# Nanobody substitutions against a Trebonia cupin protein

The target is a cupin domain-containing protein from Trebonia sp., possibly just one domain of it.

Target sequence: MSGRAVLCDGEGIQSGLSRFTEVTGPVQWTLPGRETFLVLEGAARIEIDDGQVLELTAGDIASLPAGARTTWYLTTPFKEFWVIASAA

Starting nanobody, numbered sequentially: QVQLQESGGGLVQAGGSLRLTCALSERTISSFVMGWFRQPPGKEREFVASLFRSGSITHYTDSVKGRFTISRDNAENTLYLQMNSLKTEDTAVYYCAATDSKGGDSAQLYDYWGQGTQVTVSS

Here is the predicted structure of the unmutated complex.
Amino acid sequence: MSGRAVLCDGEGIQSGLSRFTEVTGPVQWTLPGRETFLVLEGAARIEIDDGQVLELTAGDIASLPAGARTTWYLTTPFKEFWVIASAA
Amino acid sequence: QVQLQESGGGLVQAGGSLRLTCALSERTISSFVMGWFRQPPGKEREFVASLFRSGSITHYTDSVKGRFTISRDNAENTLYLQMNSLKTEDTAVYYCAATDSKGGDSAQLYDYWGQGTQVTVSS
Repeated sequence: MSGRAVLCDGEGIQSGLSRFTEVTGPVQWTLPGRETFLVLEGAARIEIDDGQVLELTAGDIASLPAGARTTWYLTTPFKEFWVIASAA
Repeated sequence: QVQLQESGGGLVQAGGSLRLTCALSERTISSFVMGWFRQPPGKEREFVASLFRSGSITHYTDSVKGRFTISRDNAENTLYLQMNSLKTEDTAVYYCAATDSKGGDSAQLYDYWGQGTQVTVSS
């Protein structure tokens, strides 16, 4: 993984850019807070533990609730801008 | 280059406690999402706990909730894992991990890894 910089970190909010180039197989991601993100490059299929499936490509924005257990199938290179907000 | 070094592992009887320490070099610990992972004998590496950059957001795997506590000391640039009420199934090599991305409960989300410290819990 070739992660990237945090742009904001404070007051229960974190944001940043992430880029993934060498991901093999699905990535498990349990959300520590609500994550809102924009896909900048590549694609993701996201399976959520409530049965929903998201199919996202560059330009798409999605928001996932705190506590969701997700599985991400990435088409790399994958780049996203993300914001994670947690309850105080 | 960020380097991570775990210490504090050892042999302990079930019901006992250990505190693992992970020292970071080169960069400030508060700029990372930090995680602990473990690899039990003959099993795949599994998520234990994570600590987000604020230091106040934590996540634990279900089997350690209430028994393990992840924390850090910014002045010492050090991550901790306090392990209480240890069980034989906690026997594993424990790894400290860090990322300047969003981190979480998947090993693929972490960029920097320590070499591991052995924890052995005897009955």

Every structure and binding effect here comes from computation, not experiment.

## Across the binding loops

Mutant 1 combines p.Ser54Ala in the binder's CDR2 with p.Asp100Tyr, p.Gly103Asn and p.Asp111Ser in CDR3. The starting design has no reliable pose, so the original residues' contacts are unknown. Is the predicted effect beneficial, detrimental or neutral?

Result: Detrimental. The mutant's placement is also uncertain, so contacts offer no explanation.

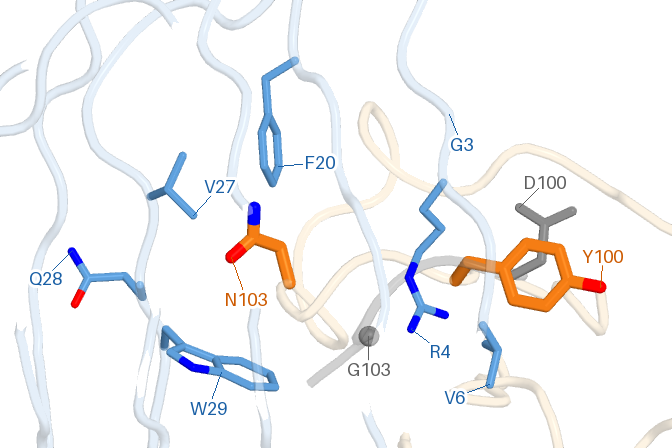
Substitutions p.Asp100Tyr and p.Gly103Asn with target Arg4, Phe20 and Trp29, showing old side chains in gray, new ones in orange and target residues in blue. Dashes in these pictures mark polar contacts in a single prediction; the text counts only contacts that most of the models share.

Mutant 2 enlarges two CDR3 side chains through p.Lys102Arg and p.Leu109Tyr. What is the predicted consequence for binding?

Result: Reduced binding. Keeping the positive charge at 102 does not protect this pair, and no dependable pose shows why.

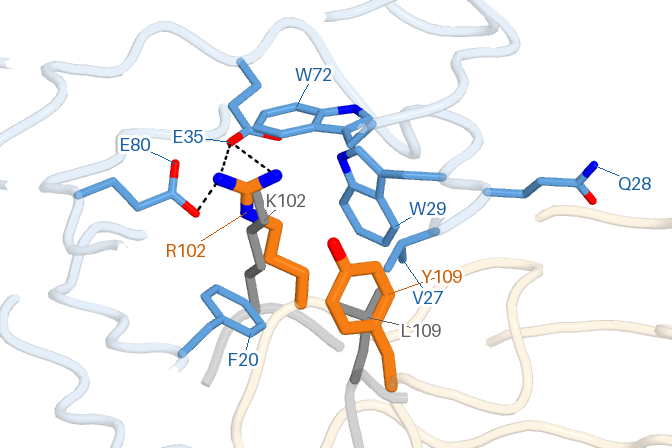
Substitutions p.Lys102Arg and p.Leu109Tyr with target Phe20, Trp29, Glu35 and Glu80.

Mutant 3 alters CDR3 with p.Gly103Ser, p.Asp105Asn, p.Gln108Ile and p.Asp111Glu. Is this predicted to be harmful or helpful?

Result: Harmful, apparently. The loop loses a negative charge and a flexible glycine, but no single substitution can be blamed.

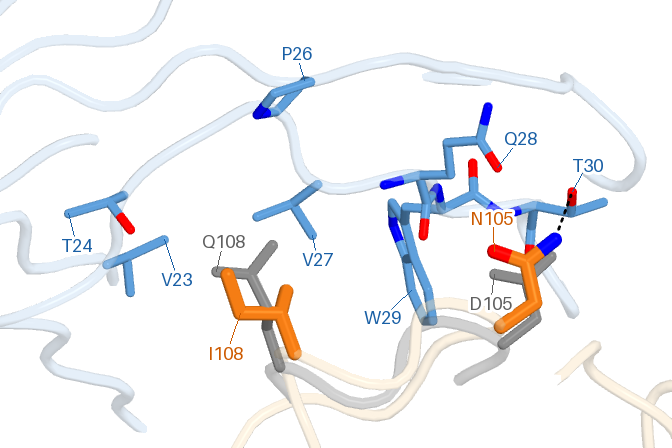
Substitutions p.Asp105Asn and p.Gln108Ile with target Pro26, Gln28 and Thr30.

Mutant 4 removes charged side chains through p.Arg53Gln in CDR2 and p.Lys102Phe, p.Asp105His and p.Asp111Leu in CDR3. Should we expect a boost in binding?

Result: No, expect a decline. Its position on the target remains unresolved.

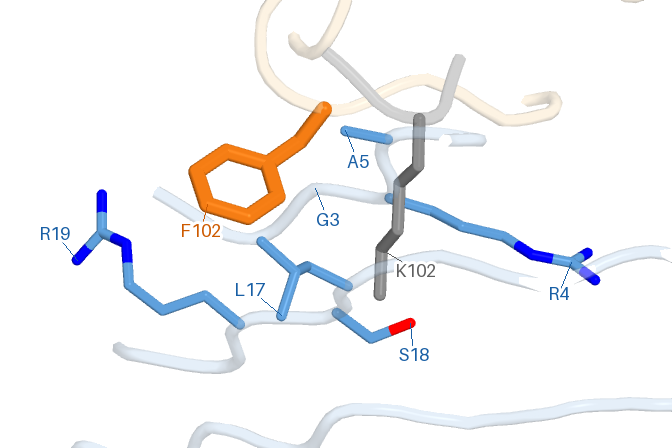
Substitution p.Lys102Phe with target Arg4, Leu17 and Ser18, the old binder overlaid on the new pose.

Mutant 5 pairs p.Ser31Ala in CDR1 with p.Asp105Ile, p.Ser106Asn and p.Gln108Asn in CDR3. Would the modelled grip tighten or loosen?

Result: It loosens, again without trustworthy contacts to interpret.

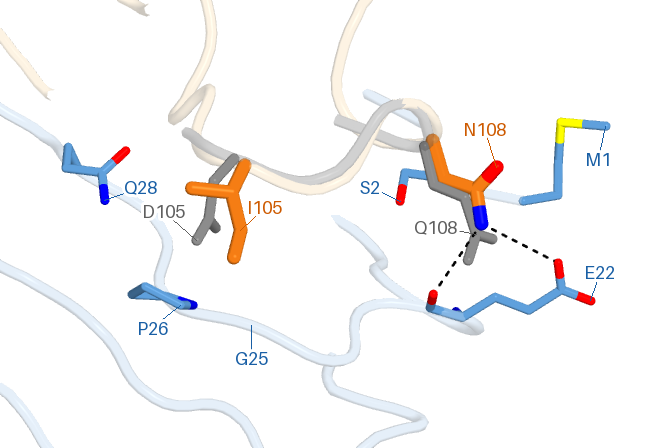
Substitutions p.Asp105Ile and p.Gln108Asn with target Glu22, Pro26 and Gln28, the old binder overlaid on the new pose.

## CDR2 and its CDR3 partners

Mutant 6 carries only p.Ser54His, replacing a small CDR2 hydroxyl with a polar ring. Is the predicted effect beneficial, detrimental or neutral?

Result: Roughly neutral. The pose stays uncertain, and the starting sequence remains the best design so far.

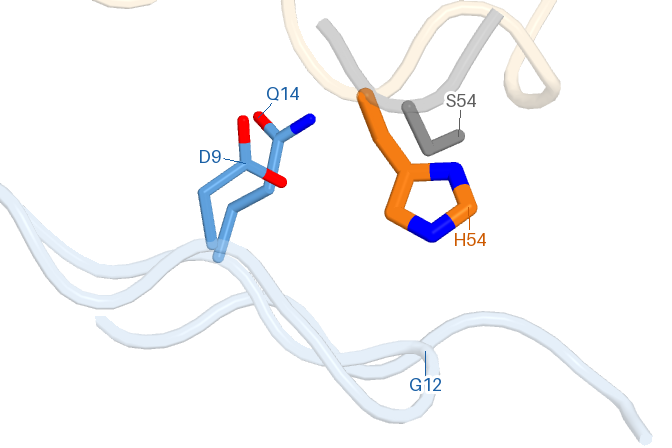
Substitution p.Ser54His with target Asp9, Gly12 and Gln14.

Mutant 7 combines p.Phe52Thr and p.Ser54Asn in CDR2 with p.Ser106Tyr and p.Asp111Ser in CDR3. How is binding predicted to respond?

Result: It weakens. One loop loses an aromatic ring and the other gains one, but there is no credible pose to interpret.

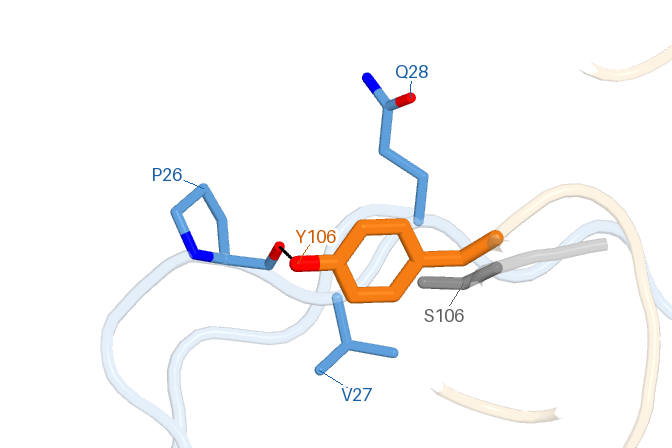
Substitution p.Ser106Tyr with target Pro26, Val27 and Gln28.

Mutant 8 introduces p.Phe52Trp in CDR2 and p.Ser101Asn in CDR3, where the original residues have no established contacts. Is the pair predicted to harm or help?

Result: It appears to help, and becomes the best design so far, now with a well-defined pose. Binder Trp52 rests against target Gln14, Pro32, Trp82 and Ile84. Binder Asn101 hydrogen-bonds to target Ser18 and lies against Phe20. A broad ring suits the largely hydrophobic patch and an amide suits the hydroxyl, though this mutant cannot apportion the credit.

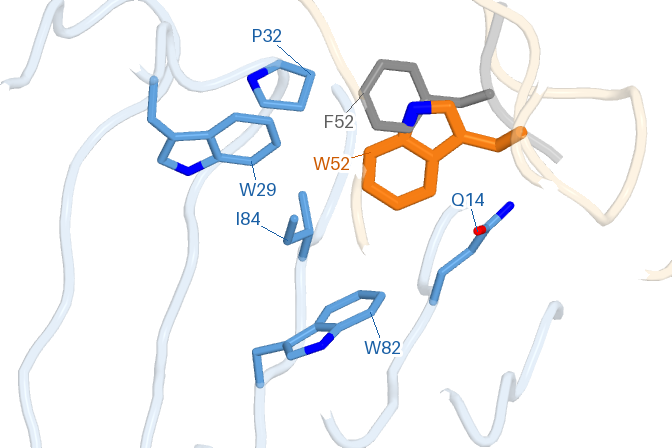
Substitution p.Phe52Trp with target Gln14, Pro32, Trp82 and Ile84.

## CDR2 positions 52 to 54

Mutant 9 makes p.Arg53Tyr, replacing an arginine that only grazes target Leu7 and Gln14. Should we expect stronger binding?

Result: No, expect little change. Binder Tyr53 hydrogen-bonds to target Arg4 and leans on Arg4 and Val6, while binder Ile57 leaves target Ser86. The added contacts bring no clear gain, and the substitution is not kept.

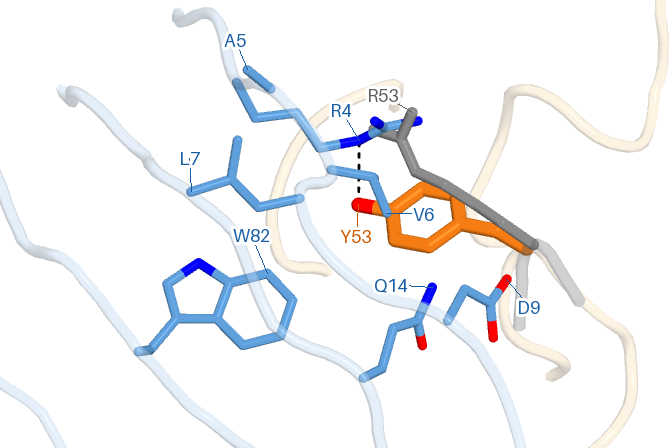
Substitution p.Arg53Tyr with target Arg4, Val6 and Gln14.

Mutant 10 makes p.Trp52Gln, removing the ring that meets target Gln14, Pro32, Trp82 and Ile84. Would the predicted grip tighten or loosen?

Result: Neither, likely, and Trp52 stays. Of those target residues, Gln52 reaches only Pro32. CDR3 may compensate: binder Ser106 settles against target Val27 and Gln28, and binder Gln108 hydrogen-bonds to the backbone of target Thr24. Tryptophan thus seems dispensable, which points indirectly to Asn101 in the earlier gain.

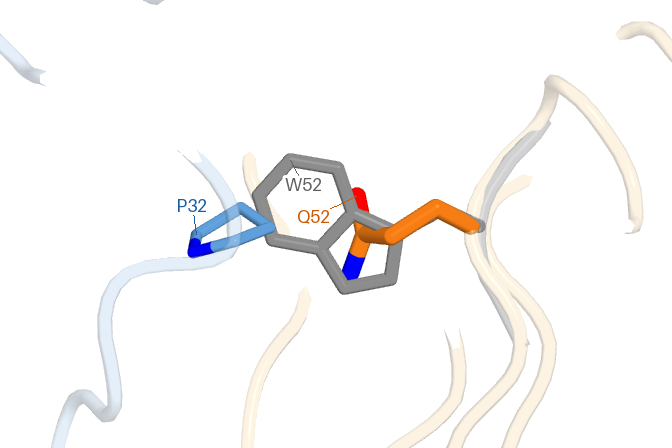
Substitution p.Trp52Gln with target Pro32, the old binder overlaid on the new pose.

Mutant 11 combines p.Trp52Phe, at that same patch, with p.Ser54Gly, removing a serine that hydrogen-bonds to target Asp9. Is the predicted effect beneficial, detrimental or neutral?

Result: Neutral, so neither is adopted here. Binder Phe52 covers target Gln14, Trp29, Pro32 and Ile84, and binder Gly54 bonds to target Asp9 through its backbone. Each seems an adequate stand-in.

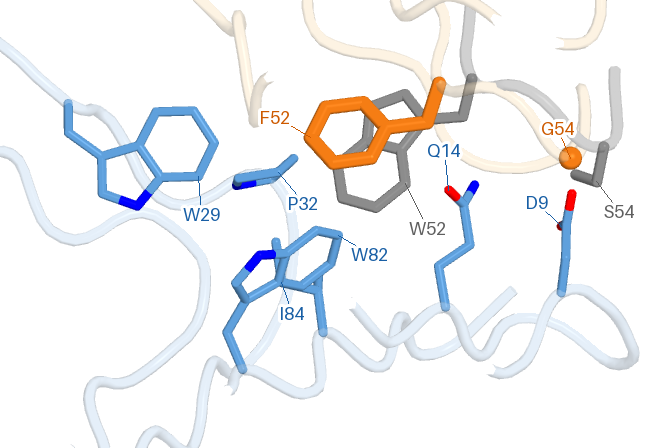
Substitutions p.Trp52Phe and p.Ser54Gly with target Asp9, Gln14, Trp29 and Pro32.

## Around the target's Val27 to Thr30 strand

Mutant 12 reverses a CDR3 charge with p.Asp105Arg. The aspartate sits against target Thr30, hydrogen-bonding to both its side chain and its backbone. What is the predicted consequence?

Result: Greatly reduced binding, with no reliable pose left, so Asp105 stays. A short carboxylate can accept hydrogen bonds from both a hydroxyl and a backbone NH, which a long, positive donor such as arginine probably cannot replace. Earlier mutants carrying Asn, His or Ile here also fared worse, though alongside other substitutions.

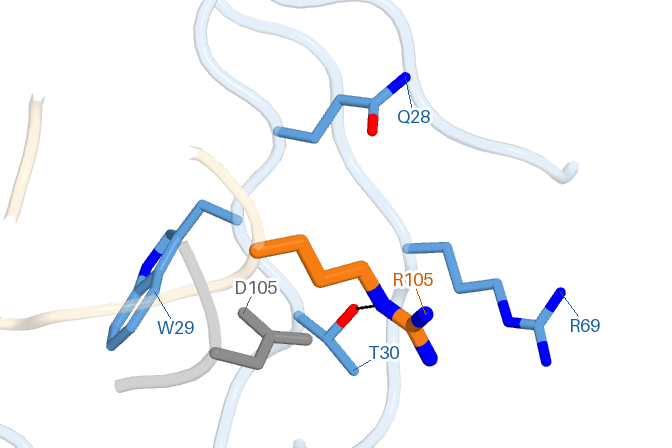
Substitution p.Asp105Arg with target Gln28, Trp29, Thr30 and Arg69.

Mutant 13 joins p.Arg53Phe and p.Ser106Asp. The CDR2 arginine brushes target Leu7 and Gln14, and the CDR3 serine hydrogen-bonds to the backbone of target Gln28. Harmful or helpful, by prediction?

Result: Helpful, apparently, making this the best design so far. Binder Phe53 lies against target Val6 and Gln14. Binder Asp106 keeps the backbone bond and adds packing with target Val27 and Gln28, while binder Asp105 gains contact with target Trp29. A closer fit along this strand may explain the gain, although neither substitution is tested alone.

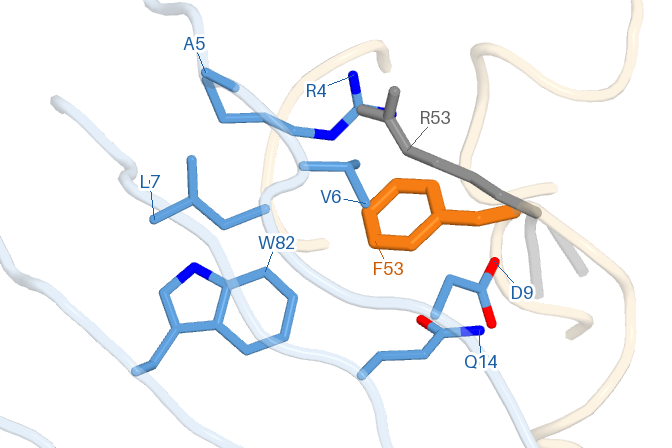
Substitution p.Arg53Phe with target Arg4, Val6, Gln14 and Trp82.

## The flank of CDR2 and the base of CDR3

Mutant 14 makes p.Ile57Thr, shrinking a CDR2 side chain that touches target Gly12, Gln14, Pro32 and Ile84. Should we expect a boost in binding?

Result: No, expect about the same, and Ile57 stays. Thr57 retains only target Pro32. Binder Trp52 gains a hydrogen bond to target Gln14, possibly offsetting the lost packing.

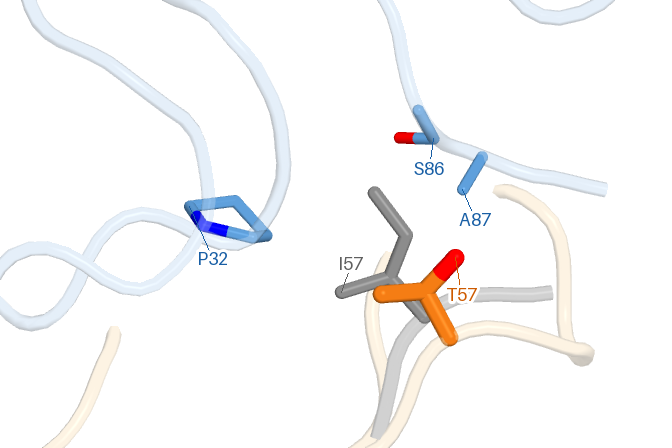
Substitution p.Ile57Thr with target Pro32, Ser86 and Ala87, the old binder overlaid on the new pose.

Mutant 15 makes p.Thr99Ser at the base of CDR3, where the threonine has no consistent target contact. Would the modelled grip tighten or loosen?

Result: It tightens, and this becomes the best design so far. Ser99 merely skims target Arg4. The contacts gained elsewhere, including binder Trp52's bond to target Gln14, also appear in the neutral mutant 14, so they explain little. Removing a methyl group may let the loop settle differently.

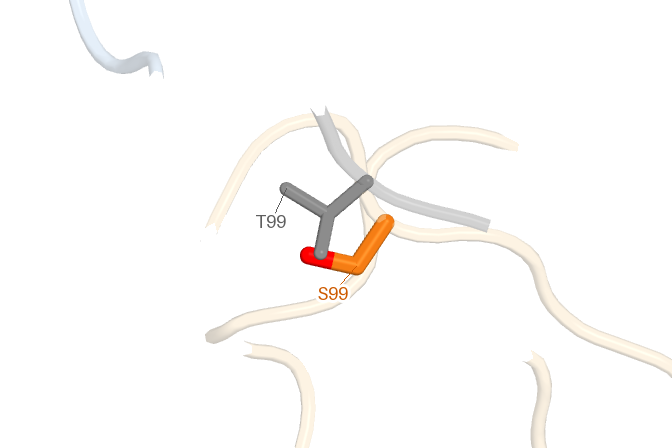
Substitution p.Thr99Ser, with no target residue near enough to draw.

Mutant 16 reworks CDR2 with p.Phe53Arg, p.Ser54Gly, p.Ser56Val and p.Ile57Thr. Beforehand, Phe53 touches target Arg4, Val6, Gln14 and Trp82, Ser54 grazes target Gln14, Ser56 has no lasting contact, and Ile57 meets target Pro32. Is the predicted effect beneficial, detrimental or neutral?

Result: Beneficial, and all four are kept. Binder Arg53 hydrogen-bonds to target Gln14, Thr57 still meets target Pro32, and Gly54 and Val56 make no stable contact. Binder Asn101 gains a hydrogen bond to target Trp82. These polar links may outweigh the lost aromatic packing, but no one substitution can be credited.

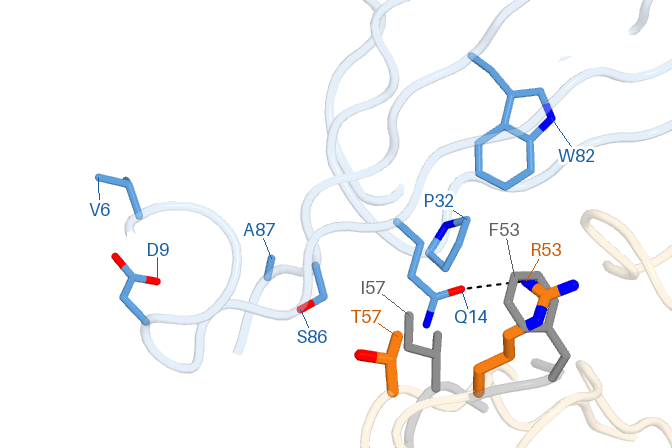
Substitutions p.Phe53Arg and p.Ile57Thr with target Val6, Gln14, Pro32 and Trp82.

## What the target favors

Mutant 16 is the best overall, with a confident modelled interface and far better predicted binding than the start. It carries p.Phe52Trp, p.Ser54Gly, p.Ser56Val, p.Ile57Thr, p.Thr99Ser, p.Ser101Asn and p.Ser106Asp.

Final sequence: QVQLQESGGGLVQAGGSLRLTCALSERTISSFVMGWFRQPPGKEREFVASLWRGGVTTHYTDSVKGRFTISRDNAENTLYLQMNSLKTEDTAVYYCAASDNKGGDDAQLYDYWGQGTQVTVSS

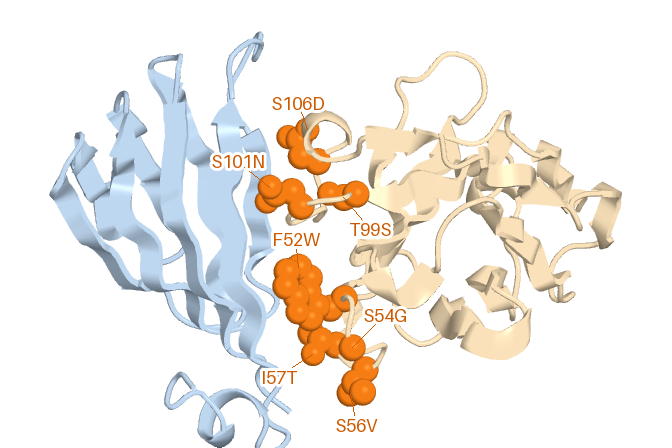
The final complex, with the target pale blue, the binder pale orange and side chains that differ from the start as orange spheres.

The predictions favor a polar CDR3 fitted against the target's strands. Binder Asp105 has the clearest support, accepting hydrogen bonds at target Thr30, with Asp106 beside it bonding to the backbone of target Gln28. The amide of binder Asn101 links to target Leu17, Ser18 and Trp82. Binder Lys102 runs past target Trp29, Trp82 and Ile84 and forms salt bridges with Glu35 and Glu80, suggesting a need for a long, positive side chain. Hydrophobic binder Leu109 covers target Phe20 and Val27, and serine is preferred to threonine at binder position 99.

CDR2 looks more forgiving. Binder Trp52 rests on target Gln14, Pro32 and Ile84, but smaller residues serve about as well, and binder positions 53 and 57 do not need extensive packing. In the framework, binder Asp62 pairs with target Arg69, although binder Lys65 brings a like charge close by.

Above all, the predictions argue against arginine at binder position 105. They also counsel caution over replacing binder Lys102 or Asp111, since every mutant that does so fares worse, though always with other substitutions and no reliable pose.